Interviewer: The target is amicyanin from Actinomycetes: MAVGAAMLALTACSPAVSTPGPTTSMPSMSMPTTSQSTSDQPVATNTVSIKNFAFDPAVITVKVGTTVTWTNADQDPHTVTSDGKSGPLNSKPFNQGDTFQYTFTQAGTFSYLCTIHPFMTATVTVTP

The starting design is a 64-residue minibinder: SSEEEDEEIEREVRIFVKTVKEYGFSRRTKRRLIKSFLRQIREAYERNPEKYREIKERLERELS

Folding the sequences together gives this model.
């Protein structure tokens, strides 16, 4: 009595689907030298003070629809100007005690600087 | 690298010069702004005083 034919099941190897999710590479930094360091942790606020030639806080987070207010506390004039070709921030110079406001309508990361003191840099992260 | 740093500072000089020319600050204010800008780059060029001097002379020439 011959025992029945073994069915050769061909193994279809489907590789496992790669993990979804963003790969946030930990930055392996080349040596920064004199650039103004930003804080690692964004501050949830809609106000930024410009003092001592710095944006304080330098890294903030807000939700879409938030109006951010910059107040100049320095004697020197400053600007709030997007760092890049297509950013939305474009203030004129404003003096001590004056303010600039902008309402963020799109999520994203928005880097900016002072065009009079271009070493002064900062970031707004806008979340839905 | 010092090439990347030099290129960044050159960009910042161009931004500064363009802004000061665009908005027409008074001579007194221009001198103060030049002084504060140069203070920021002096630390970057502590070991290259000739580059610092070249930038200083350029700012004084272009913005006086």
């Amino acid at each position: 009595m011959a025992v029945g034919a073994a069915m050769l099941a061909l193994t279809a190897c489907s590789p496992a689907v790669s993990t979804p999710g963003p790969t946030t590479s930990m930055p392996s930094m080349s040596m920064p030298t004199t650039s103004q360091s930003t804080s690692d942790q964004p501050v949830a606020t809609n106000t930024v003070s410009i003092k001592n030639f710095a944006f304080d806080p330098a890294v903030i987070t807000v939700k879409v629809g938030t109006t951010v207010t910059w107040t100049n506390a320095d004697q020197d004039p400053h600007t709030v100007t997007s760092d890049g070709k297509s950013g939305p921030l474009n203030s004129k110079p404003f003096n001590q005690g004056d303010t600039f406001q902008y309402t963020f309508t799109q999520a994203g990361t928005f880097s900016y600087l002072c065009t009079i003191h271009p070493f002064m840099t900062a970031t707004v992260t806008v979340t839905p | 690298s010092s090439e990347e740093e030099d290129e960044e500072i050159e960009r910042e000089v161009r931004i500064f010069v363009k802004t000061v020319k665009e908005y027409g600050f008074s001579r007194r204010t221009k001198r103060r702004l030049i002084k504060s800008f140069l203070r920021q780059i002096r630390e970057a060029y502590e070991r290259n005083p000739e580059k610092y001097r070249e930038i200083k002379e350029r700012l004084e020439r272009e913005l006086s």

Where do they meet?

Designer: Mostly on target loops. The binder's first helix lies against the target's T115, I116, P118 and F119 and reaches D83. The loop after it covers P77, K92 and P93, and the second helix runs past F53, D76, H117 and F119. Every structure and outcome here is predicted, not measured.

Interviewer: Substitutions are numbered on the binder. What's F to L at position 25 likely to do to binding?

Designer: Likely diminish it greatly. The binder's F25 sits in the loop, against the target's P77, P93 and I116. With leucine, the complex can't be modelled reliably. Aromatic rings stack well on prolines, and leucine may be too short to span them.

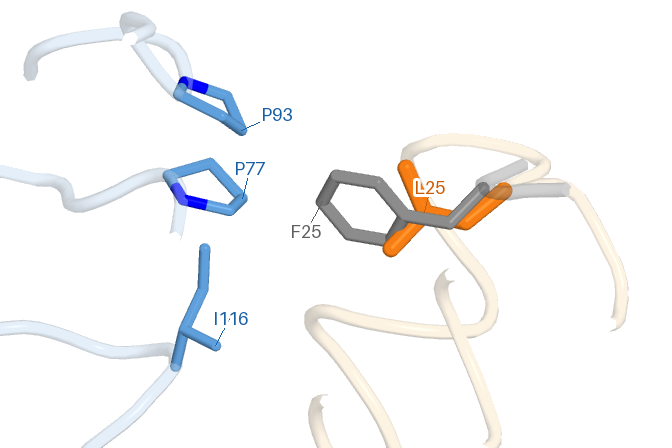
F to L at position 25, overlaid on the earlier pose near P77, P93 and I116, with the old side chain gray, the new orange and target residues blue. Each close-up shows one of several predicted models, with close polar atoms joined by dashes; the text follows the consensus of the predictions, so the two can differ.

Interviewer: With that same leucine plus T to L at position 19, how would the binder fare?

Designer: Likely far worse than the current lead, again without a dependable pose. T19, in the first helix, hydrogen-bonds to the target's T115, backbone included, which leucine's side chain cannot do. But L25 fares badly alone, so the cost at 19 is unknown.

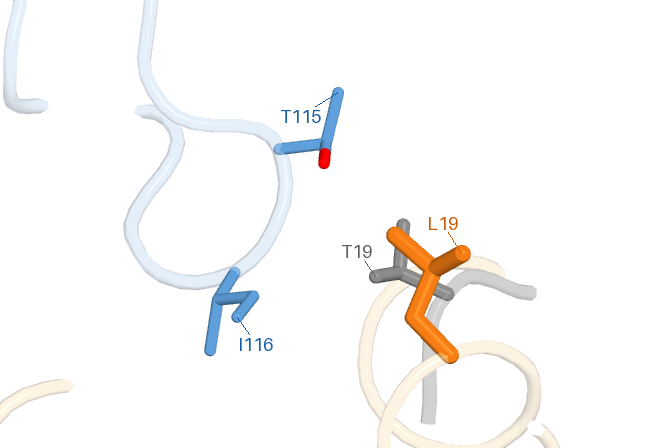
T to L at position 19, near the target's T115 and I116.

Interviewer: With F to Y at position 16 and F to I at position 37, would binding stay the same?

Designer: No, it's predicted to fall sharply. F16 in the first helix touches the target's I116, and F37 in the second rests on P118. The variant has no trustworthy pose, so I can't tell whether the added hydroxyl or the missing ring matters more.

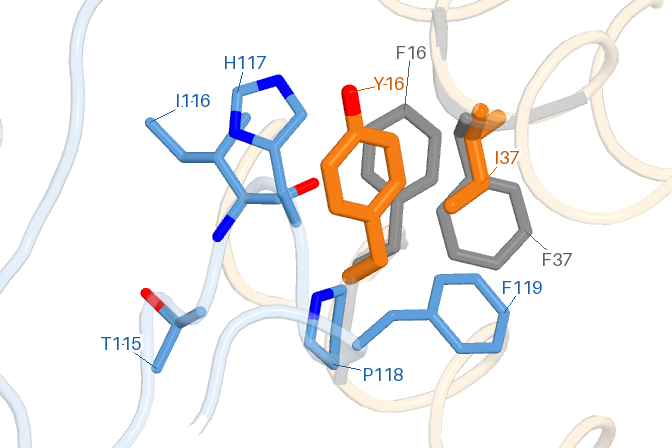
F to Y at position 16 and F to I at position 37, overlaid on the earlier pose near the target's I116, P118 and F119.

Interviewer: Good or bad for binding: F to H at position 16?

Designer: Good, by prediction, and this becomes the current lead. Phenylalanine simply leans on the target's I116, while histidine hydrogen-bonds to that residue's backbone. The smaller, polar ring probably helps by satisfying a backbone group that phenylalanine cannot.

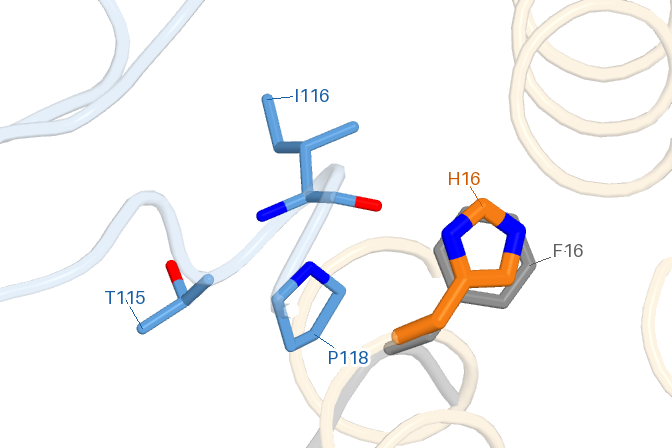
F to H at position 16, near the target's T115, I116 and P118.

Interviewer: Would ordering R to L at position 11 with Y to N at position 23 give me a better binder?

Designer: No, a much worse one is expected. In the first helix, position 11 loses its salt bridge to the target's D83. In the loop, Y23 covers K92 and P93, but the smaller asparagine reaches only P93. The binder also shifts, and either substitution could be responsible.

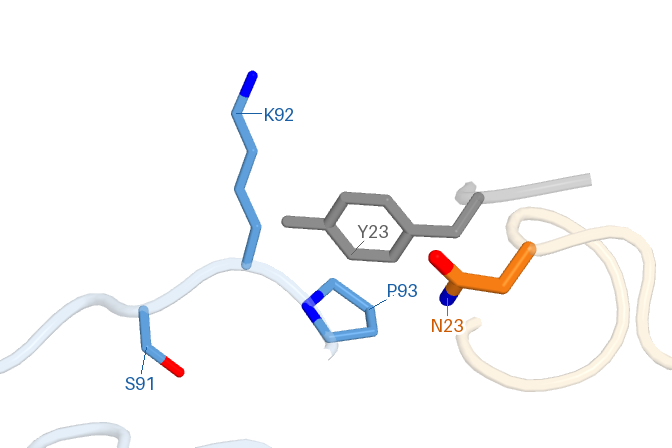
Y to N at position 23, near the target's S91, K92 and P93.

Interviewer: What are E to A at position 12 and F to M at position 25 likely to do?

Designer: Likely little, so the current lead stays. Alanine, in the first helix, still touches the target's P118 and F119, and the binder's I9 and I41 gain contact with F119. Methionine keeps P93 and I116, though not P77. Its flexible length may reach where leucine can't, or the alanine may offset a loss.

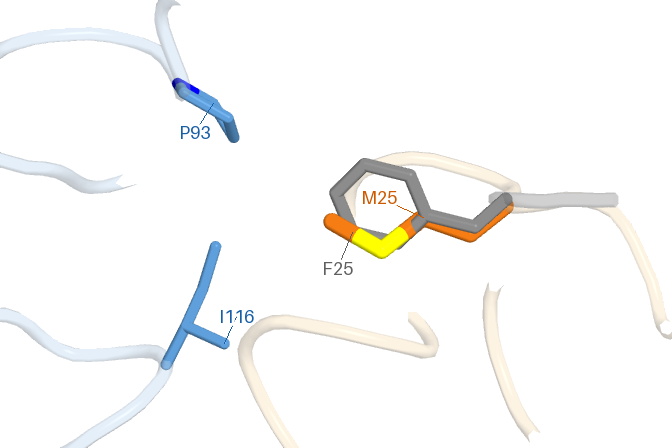
F to M at position 25, with the old binder overlaid on the new pose near the target's P93 and I116.

Interviewer: Were the binder to carry F to W at position 37, how would it fare?

Designer: Likely worse than the current lead. Tryptophan meets the target's P118 and F119, as phenylalanine does, and the binder's Q40 gains F53. However, the binder's S36 loses its hydrogen bond to H117, and F25 leaves P77. The bulkier ring seems to displace its neighbours.

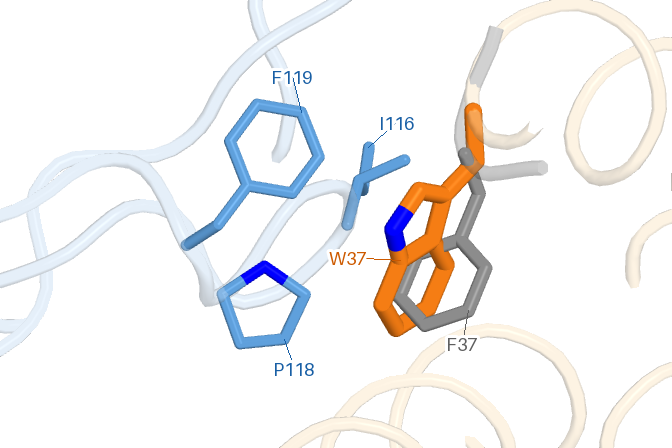
F to W at position 37, near the target's I116, P118 and F119.

Interviewer: If E to M at position 12 and L to V at position 59 were the only differences, would binding hold level?

Designer: No, it's predicted to increase, and both carry into the current lead. Methionine touches the target's P118 and F119 just as glutamate does, but a nonpolar side chain plausibly suits those rings better. Position 59, in the third helix, has no lasting target contact either way. This step doesn't separate their contributions.

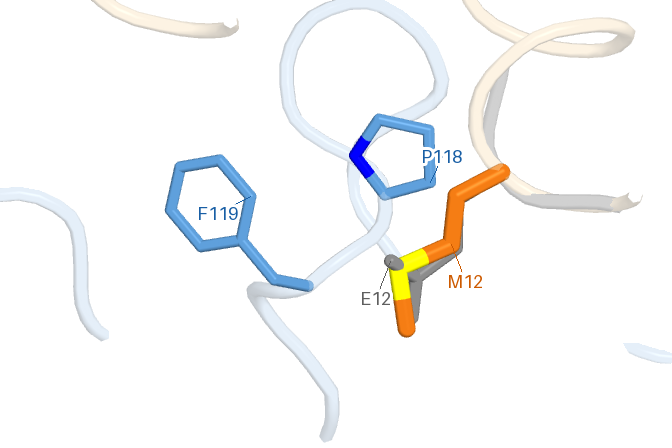
E to M at position 12, with the old binder overlaid on the new pose near the target's P118 and F119.

Interviewer: Good or bad: L to H at position 33 with R to Q at position 47?

Designer: Very bad, in the prediction. L33, in the second helix, nestles against the target's D76, P77 and I116, and histidine keeps only P77 and I116. The binder's T19 gains I116, but F25 loses both prolines and S36 its hydrogen bond to D76. Loop position 47 stays off the target, so I suspect the polar ring fits poorly at 33.

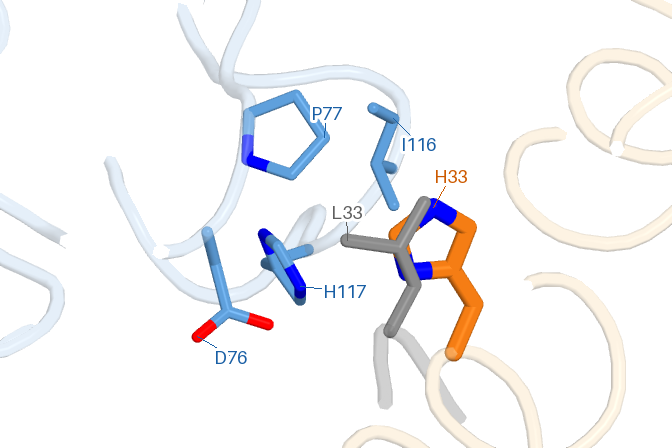
L to H at position 33, near the target's D76, P77, I116 and H117.

Interviewer: Would ordering R to Q at position 11 get me a better binder?

Designer: No, an equivalent one is expected, so arginine stays. The salt bridge to the target's D83 disappears and nothing replaces it. Exposed charge pairs often contribute little, because water competes for both partners. That also points suspicion at Y23's replacement in the earlier pair.

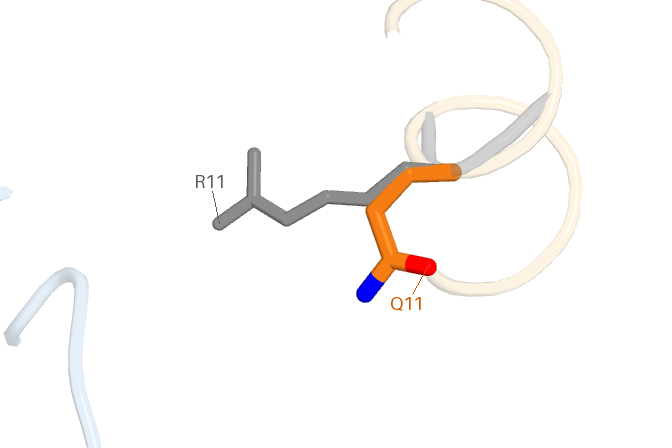
R to Q at position 11, with the old binder overlaid on the new pose and no target residue close enough to draw.

Interviewer: What are R to K at position 32 and Q to M at position 40 likely to do?

Designer: Likely nothing much, and neither is kept. Both lie in the second helix. Lysine preserves arginine's salt bridge to the target's D76, and methionine rests against F119 as glutamine does. Each appears to do the same job as before.

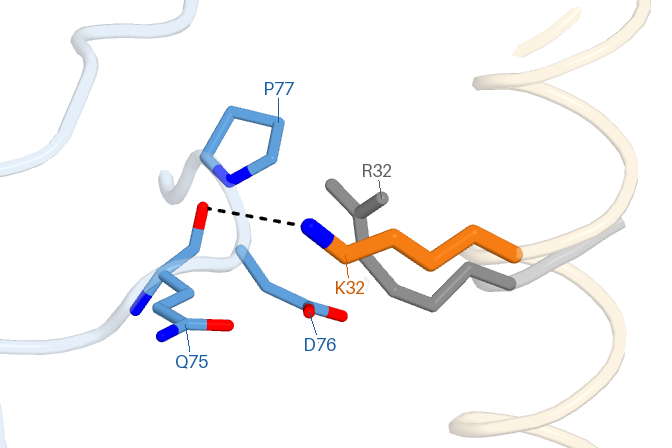
R to K at position 32, near the target's Q75, D76 and P77.

Interviewer: How would F to L at position 25 fare now that the current lead has H16, M12 and V59?

Designer: Likely far worse. Phenylalanine lies on the target's P77 and P93, while leucine holds no consistent contact. The improvements elsewhere don't compensate, which supports the idea that this position needs reach.

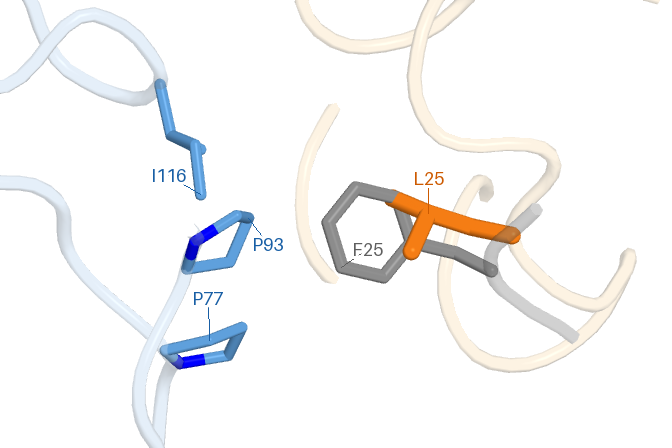
F to L at position 25, near the target's P77, P93 and I116.

Interviewer: With I to F at position 15 and R to P at position 32, would binding remain the same?

Designer: No, a large decrease is predicted. In the first helix, phenylalanine adds the target's L113 to isoleucine's contacts with T115 and P118. The binder's H16 gains a backbone hydrogen bond with T115, but T19 loses its bond to that backbone and F37 leaves F119. Proline gives up the D76 salt bridge and may distort the second helix. Either crowding or distortion could explain the drop.

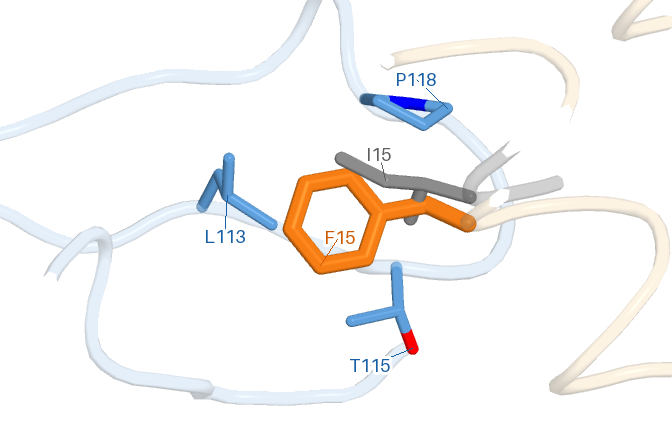
I to F at position 15, near the target's L113, T115 and P118.

Interviewer: Good or bad: H to F at position 16 with L to D at position 33?

Designer: Predicted to be very bad. Restoring phenylalanine removes the hydrogen bond to the target's I116 backbone. Aspartate bonds to H117, but puts a negative charge beside D76. The binder shifts, bringing its E8 near the like-charged D83, and S36 loses F53, D76 and H117. Repulsion probably compounds the loss of histidine.

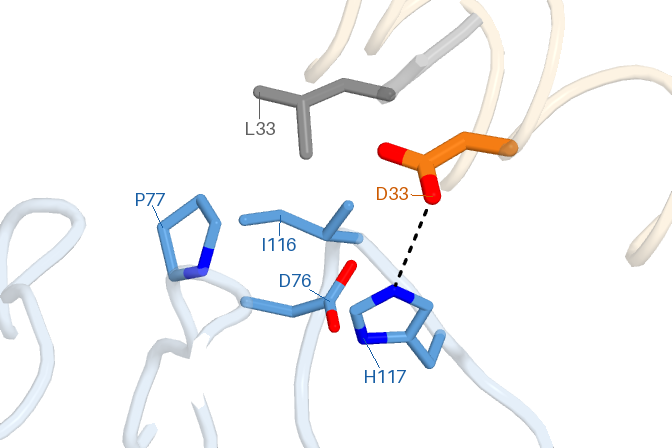
L to D at position 33, near the target's D76, P77, I116 and H117.

Interviewer: Would ordering R to K at position 11 give me a better binder?

Designer: No, likely an equivalent one, so the current lead stands. Lysine keeps the charge but forms no stable pair with the target's D83. As with glutamine, the bridge looks dispensable.

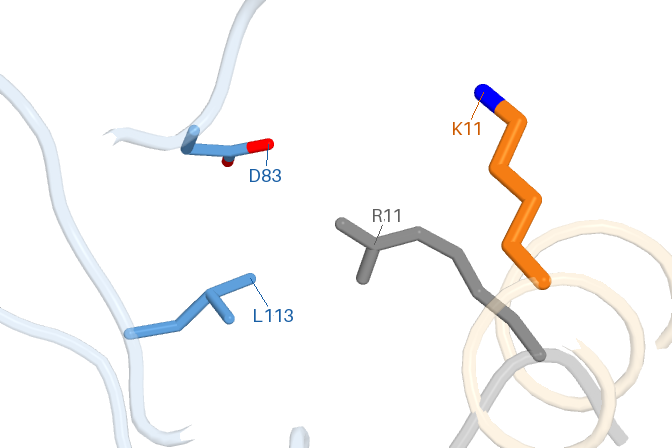
R to K at position 11, near the target's D83 and L113.

Interviewer: What are R to A at position 11 and R to Q at position 32 likely to do?

Designer: Likely little, and neither carries forward. Both salt bridges go, and the binder's H16 slips off the target's P118. Alanine doesn't reach D83, but glutamine touches and hydrogen-bonds to D76, so a neutral partner there seems sufficient.

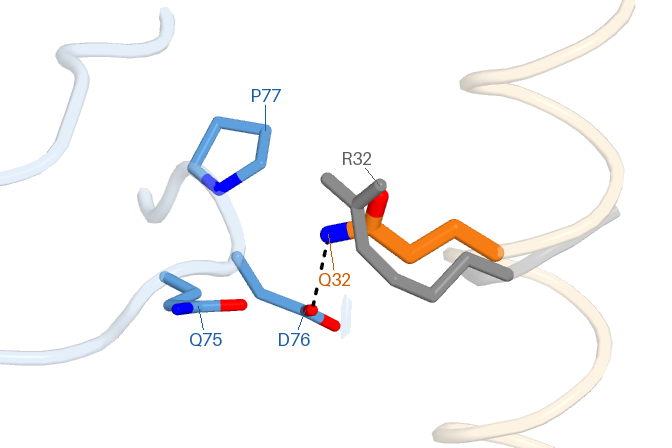
R to Q at position 32, near the target's Q75, D76 and P77.

Interviewer: Were the binder to carry L to V at position 33 and Q to P at position 40, how would it fare?

Designer: Likely better, and it becomes the current lead. Valine keeps the target's P77 and I116 while releasing D76, and proline takes over glutamine's contact with F119. The binder's T29 gains P77, and R32 rests against D76 without its salt bridge, while H16 loses P118 and F37 loses F119. A smaller nonpolar residue at 33 may let the helix settle differently, but the contacts don't clearly explain the gain or say which substitution provides it.

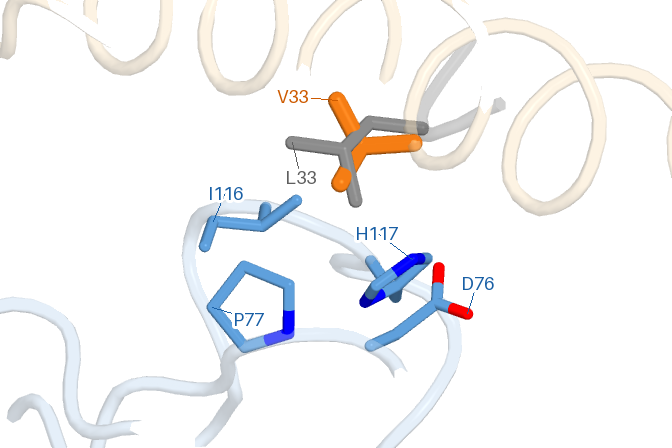
L to V at position 33, near the target's D76, P77, I116 and H117.

Interviewer: Which design is best overall?

Designer: That one, with M12, H16, V33, P40 and V59. It has a confidently modelled interface and is predicted to bind far better than the start: SSEEEDEEIERMVRIHVKTVKEYGFSRRTKRRVIKSFLRPIREAYERNPEKYREIKERVERELS

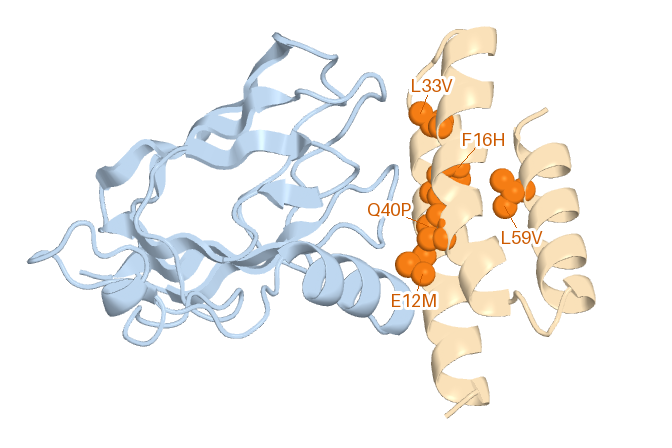
The final complex, with the target pale blue, the binder pale orange and side chains that differ from the start as orange spheres.

Interviewer: So what does this target want from a binder?

Designer: The predictions favor nonpolar cover for its prolines, I116 and F119, with well-placed hydrogen bonds. On the binder, that means phenylalanine at 25 and 37, and histidine at 16 for the target's I116 backbone. The best design also retains I15, Y23, T19 bonded to the target's T115, and S36 bonded to D76 and H117, though none is tested alone. Methionine at 12, valine at 33 and proline at 40 are favored as parts of paired substitutions. The salt bridges from 11 and 32 appear optional.

The predictions argue against leucine at 25 and tryptophan at 37. With less certainty, since each comes with another substitution, they also disfavor histidine or aspartate at 33, asparagine at 23, phenylalanine at 15 and proline at 32.